Engineer: The starting design is a nanobody of 117 residues against a LysR-family helix-turn-helix regulatory protein from an unclassified Paenibacillus, possibly just one domain of it.

Target: MDKDQLDAFLSVCNVRNFTRAAEYLHISQSAVTARITSLEQSIGKPLFQRDNRNVILTKAVIQFLPYTGNRLFC

Starting nanobody: EVQLVESGGGLVQTGGSLRLSCTASGSGASYILAGWYRQVPGTQYELVAGIFSDGSTYYEDSVKGRFTISRDNAKNTLYLQMNSLKPEDTGMYYCAGLFSGRNRVSWGQGTQVTVSS

How does it sit?

Analyst: All structures and outcomes here come from computation, not experiment. Numbering runs sequentially along each chain, without an antibody scheme.

The nanobody's framework covers a helical stretch of the target. Y37 hydrogen bonds to the backbone of target I62 and lies against I62 and P66. L47 meets target I62 and Q63, Y45 meets target L72, and W107 meets target P66 and R71.

In CDR1, I32 rests on target C13 and N14, and L33 on target L65. In CDR2, F52 contacts target L57 and I62, and Y58 contacts target K59. In CDR3, L98 sits against target L10 and C13, V105 against target L65, and the G101 backbone hydrogen bonds to target N14.

Engineer: What does I32T/V105Y do?

Analyst: It gives a predicted loss. The contacts of I32 with target C13 and N14, and of V105 with target L65, give way to an uncertain placement of the nanobody. Threonine offers less nonpolar surface and tyrosine needs more room, so either could be responsible. We keep the start as the working design.

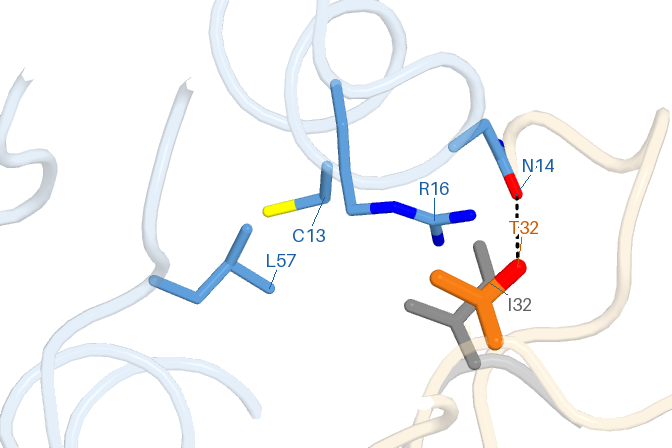
I32T near target C13, N14, R16 and L57, with the old side chain gray, the new one orange and target residues blue. These views use one predicted model apiece and draw its polar contacts as dashes; the text counts only contacts that most of the models share.

Engineer: And A34P/L98G?

Analyst: The predicted loss is large, and the variant has no reliable docked position. Glycine removes the side chain that lay against target L10 and C13. A34 in CDR1 has no stable target contact, but proline could distort the backbone there. Their effects cannot be separated.

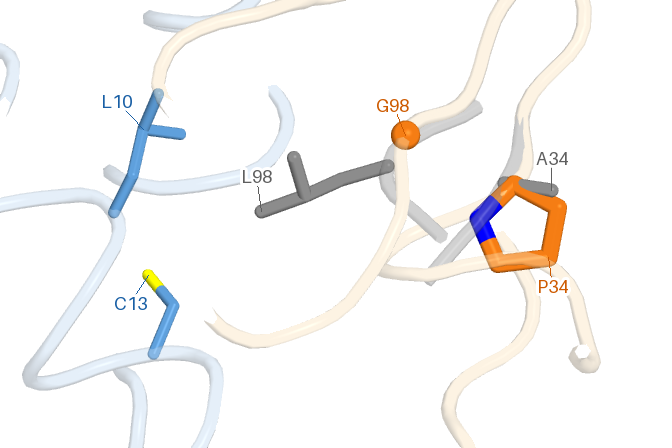
A34P/L98G laid onto the earlier design's pose, with target L10 and C13.

Engineer: How does I32K/A34K fare?

Analyst: It is far inferior by the score. No dependable complex emerges. Lysine replaces the nonpolar contact with target C13 and N14 and adds charge near target R16, while the second lysine replaces a small alanine. Repulsion or crowding is plausible, though neither is established.

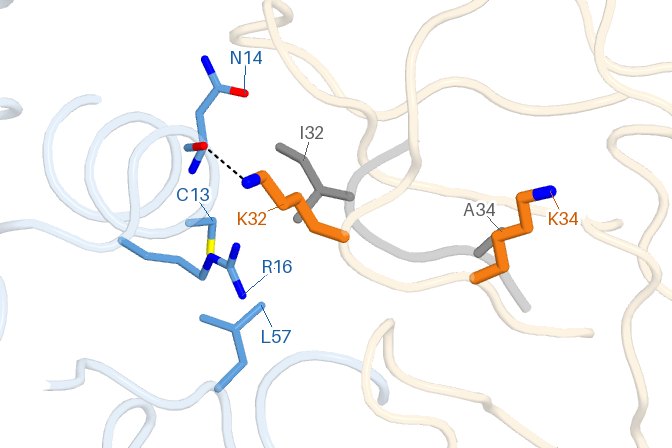
I32K/A34K with target C13, N14, R16 and L57.

Engineer: What about S100V/R102N in CDR3?

Analyst: The score is essentially unchanged. V100 only grazes target N14, as serine did. Position 102 goes from a glancing contact to a backbone hydrogen bond with N14, and the nanobody's F99 gains one too. These bonds bring no evident benefit, so the mutations are left behind.

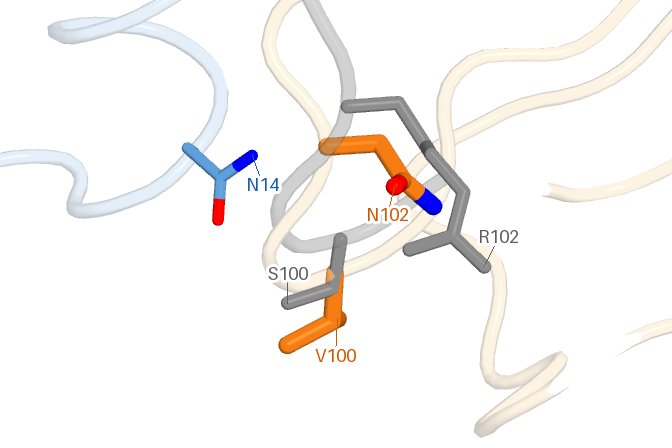
S100V/R102N beside target N14.

Engineer: What happens with L33S/G101A?

Analyst: A predicted loss follows, and the binding position becomes uncertain. Serine is too short and polar to reproduce leucine's contact with target L65. Alanine may restrict the backbone shape that lets G101 bond to target N14. Either might explain the result.

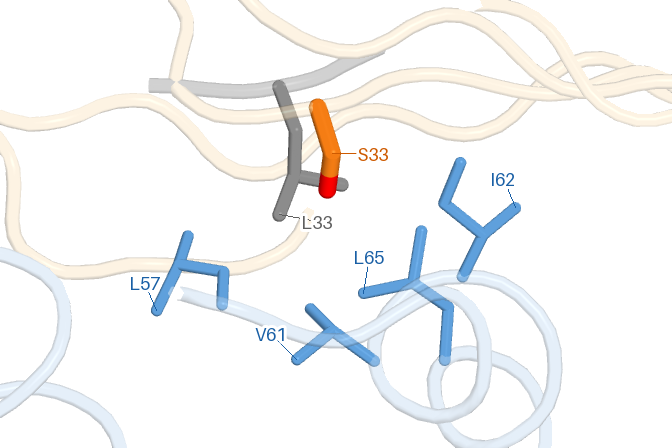
L33S with target L57, V61, I62 and L65.

Engineer: And reversing a charge with R102E?

Analyst: That is level by the score. Arginine brushes target N14, while the glutamate variant bonds to it through the backbone. Such a bond needs no particular side chain, which may be why the charge matters so little. The working design keeps R102.

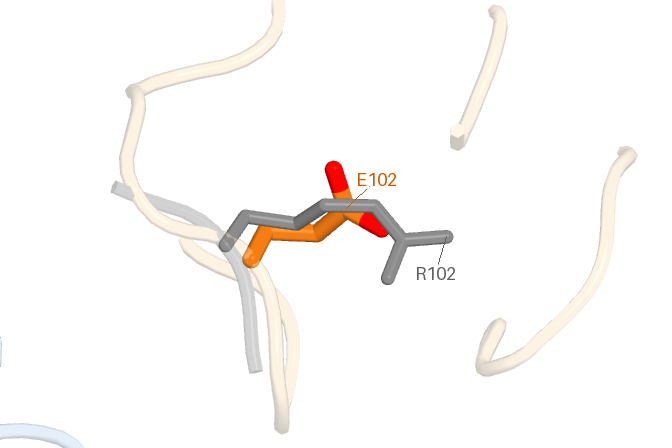
R102E, with no target residue close enough to be drawn.

Engineer: What does S100R do?

Analyst: There is no appreciable predicted change. Arginine reaches the backbone of target N14 with a hydrogen bond, where serine made only slight contact. An exposed bond may simply replace one to water, and the mutation is not kept.

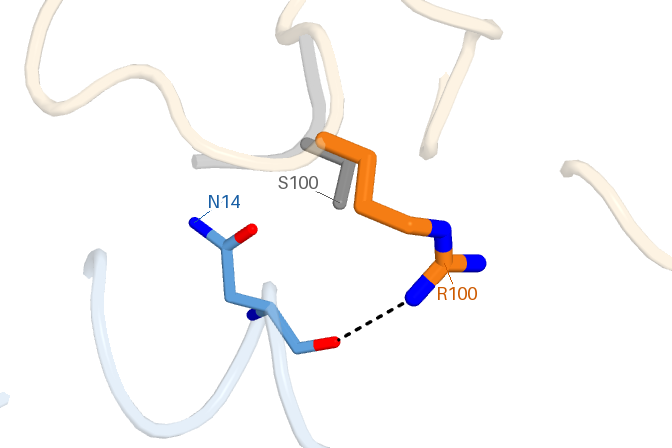
S100R beside target N14.

Engineer: How about G50N in CDR2?

Analyst: It is inferior by the score. G50 sits just within reach of target I62, and with asparagine the complex cannot be placed reliably. I infer that the absence of a side chain leaves room for the target's helix.

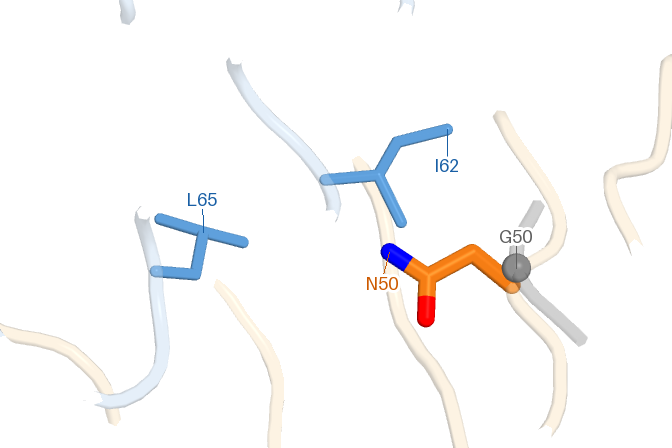
G50N with target I62 and L65.

Engineer: And I32Y by itself?

Analyst: This brings a predicted loss. Isoleucine fits against target C13 and N14, whereas tyrosine leaves the docking uncertain, perhaps because its ring is too bulky. Together with the threonine and lysine variants, which each carried another mutation, it suggests a preference for a compact hydrophobic residue.

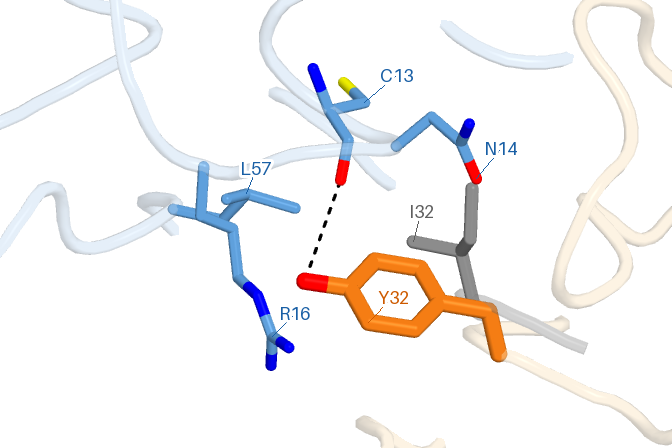
I32Y with target C13, N14, R16 and L57.

Engineer: What about S100K?

Analyst: The prediction hardly moves. Lysine skims target N14 just as serine does. With valine and arginine also tolerated, position 100 appears peripheral, and S100 stays.

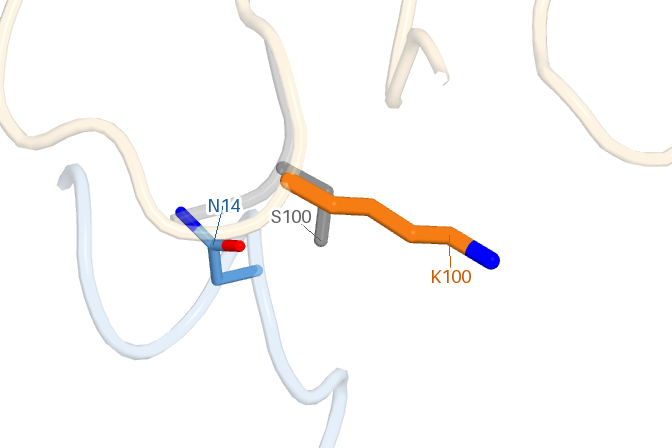
S100K beside target N14.

Engineer: What comes of G50V/G101N?

Analyst: A large predicted loss, with no trustworthy pose. Valine adds bulk near target I62, consistent with the crowding inferred for G50N. Asparagine replaces the glycine whose backbone bonds to target N14, but G101 has changed only alongside other mutations, so its share is unknown.

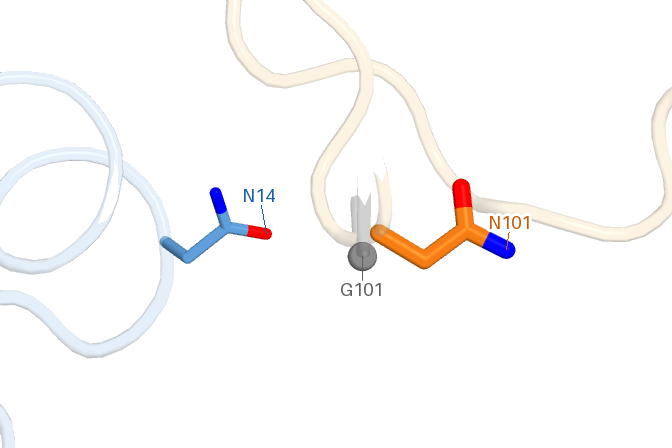
G101N laid onto the earlier design's pose, with target N14.

Engineer: And N103R/R104S?

Analyst: It comes out about even by the score. Both original CDR3 residues lightly touch target L10, and S104 still does. R103 lies against target Y24 and hydrogen bonds to it, as a long polar side chain can. The contacts do not explain why this yields nothing, and the pair is dropped.

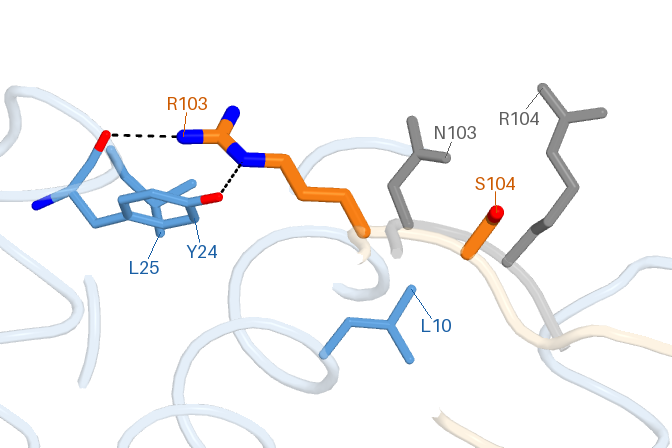
N103R/R104S with target L10, Y24 and L25.

Engineer: What does R102S do?

Analyst: It makes no real predicted difference. The faint contact with target N14 becomes a backbone hydrogen bond, as with asparagine and glutamate. The working design is still the starting sequence.

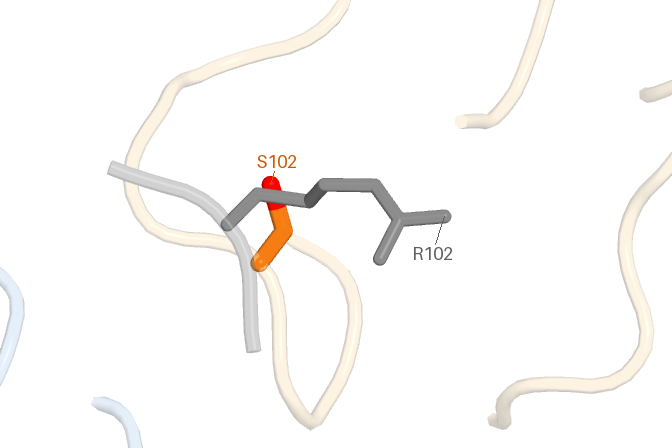
R102S, with no target residue near enough to appear.

Engineer: How does S56R in CDR2 fare?

Analyst: It gives a predicted gain. Serine has no lasting target contact, but arginine hydrogen bonds to the backbone of target L57, in a strand. Its length and hydrogen bond donors probably let it reach a backbone carbonyl beside the patch that the nanobody's F52 covers. S56R enters the working design.

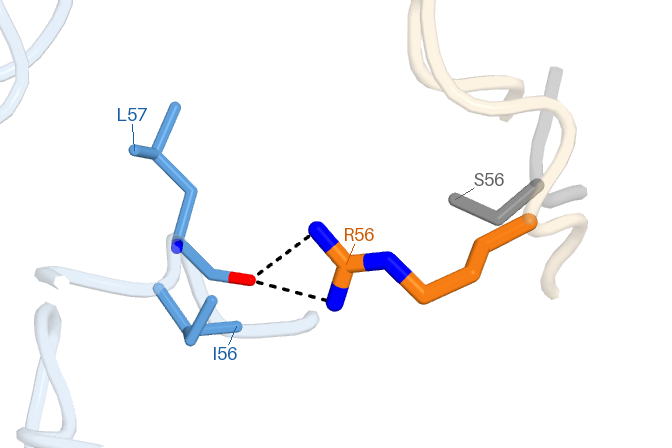
S56R with target I56 and L57.

Engineer: What about R102S on this new background?

Analyst: The outcome is neutral by the score. In this working design R102 already makes the backbone bond to target N14, and serine preserves it. That supports the side chain being incidental, and R102 stays.

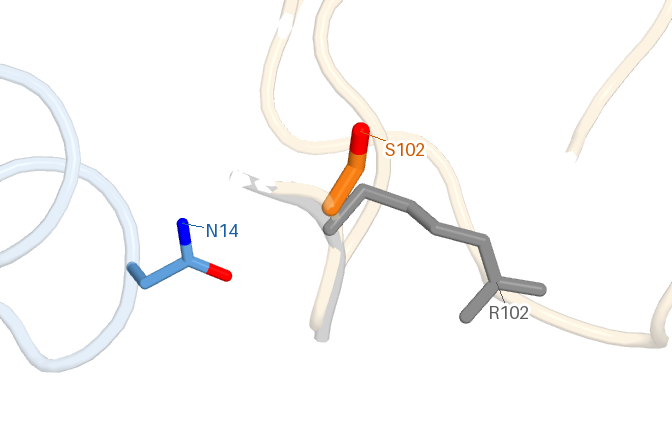
R102S beside target N14.

Engineer: And Y58N?

Analyst: No clear predicted gain or loss results. Asparagine still lies against target K59, and the nanobody's F52 now contacts that lysine too, perhaps compensating for the missing ring. We continue with Y58.

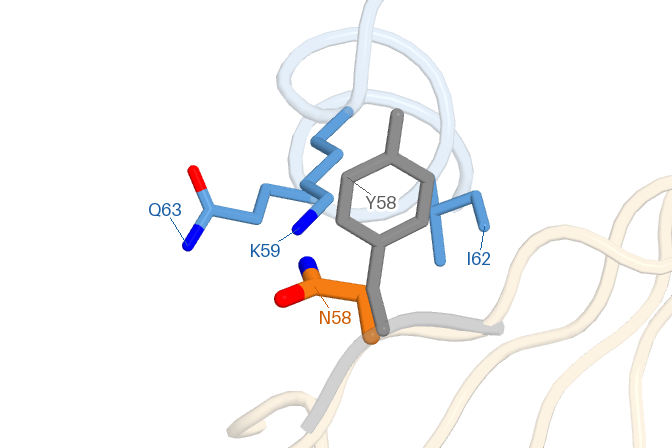
Y58N with target K59, I62 and Q63.

Engineer: What happens with V105H?

Analyst: It is inferior by the score. Histidine keeps valine's contact with target L65 and adds a hydrogen bond to its backbone, but the nanobody's Y37 loses the contact with L65 that it has in the working design. A ring here may disturb neighboring packing, which would also fit the tyrosine variant. V105 remains.

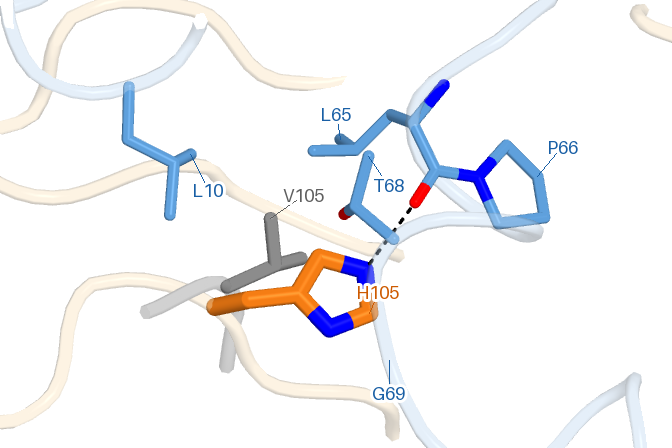
V105H with target L10, L65, P66, T68 and G69.

Engineer: How about A34M/S53D?

Analyst: The pair is superior by the score. S53 in CDR2 has no persistent target contact, whereas the negatively charged D53 forms a salt bridge with R16 in a target loop. The nanobody's F52 also picks up target T58. M34, like alanine, makes no regular target contact. The salt bridge is the visible explanation, but methionine could act indirectly, and neither mutation is isolated. Both join the working design.

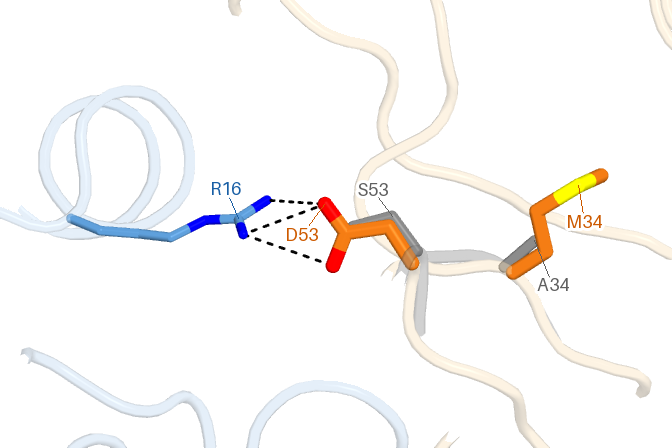
A34M/S53D with target R16.

Engineer: And L98I?

Analyst: That is a predicted gain. Leucine contacts target L10 and C13, while isoleucine contacts target F9, L10 and L65. The nanobody's F52 loses its contact with target T58. The two side chains are the same size, so isoleucine's earlier branching probably fits better among these hydrophobic residues from two helical stretches. The mutation is kept.

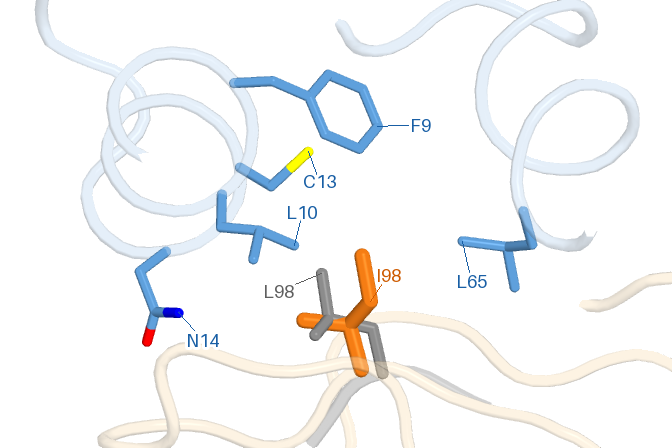
L98I with target F9, L10, C13, N14 and L65.

Engineer: Which design is best overall?

Analyst: The one carrying A34M/S53D/S56R/L98I. It is far superior to the start by the score, although its predicted interface is only moderately confident and real binding is unknown.

Final nanobody: EVQLVESGGGLVQTGGSLRLSCTASGSGASYILMGWYRQVPGTQYELVAGIFDDGRTYYEDSVKGRFTISRDNAKNTLYLQMNSLKPEDTGMYYCAGIFSGRNRVSWGQGTQVTVSS

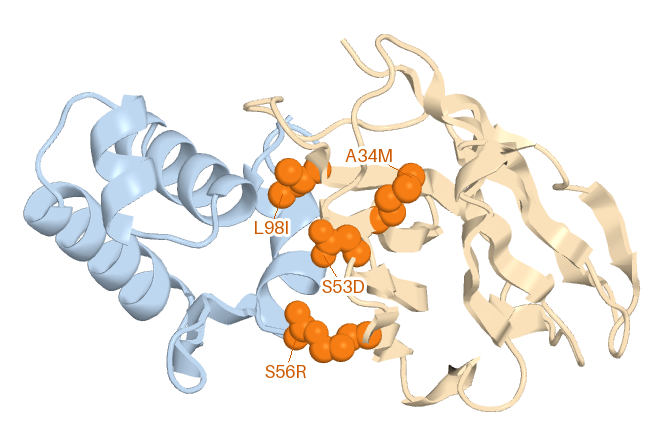
The whole final complex, with the target pale blue, the nanobody pale orange and side chains that differ from the start as orange spheres.

Engineer: What does this target want from a binder?

Analyst: The predictions favor close hydrophobic coverage of its helices. Branched aliphatic side chains serve here: I98 against target F9, L10 and L65, L33 against target V61, I62 and L65, V105 against target L65, and I32 beside target N14. The nanobody's Y37, Y45, L47, F52 and W107 extend that coverage over target L57, I62, Q63, P66 and R71, though no step tests them.

Beside this patch, the predictions favor a long hydrogen bond donor at nanobody position 56 for the backbone of target L57. They also favor an acidic residue at 53 facing target R16, with the caveat that D53 arrives together with M34. Nanobody positions 58, 100 and 102 to 104 tolerate the substitutions tried, and extra hydrogen bonds from that part of CDR3 bring no predicted gain.

They disfavor a side chain at nanobody position 50 and rings at 32 or 105. On the weaker evidence of paired mutations, it is also safer to avoid proline or lysine at 34, stripping the hydrophobic side chains from 33 or 98, and replacing G101.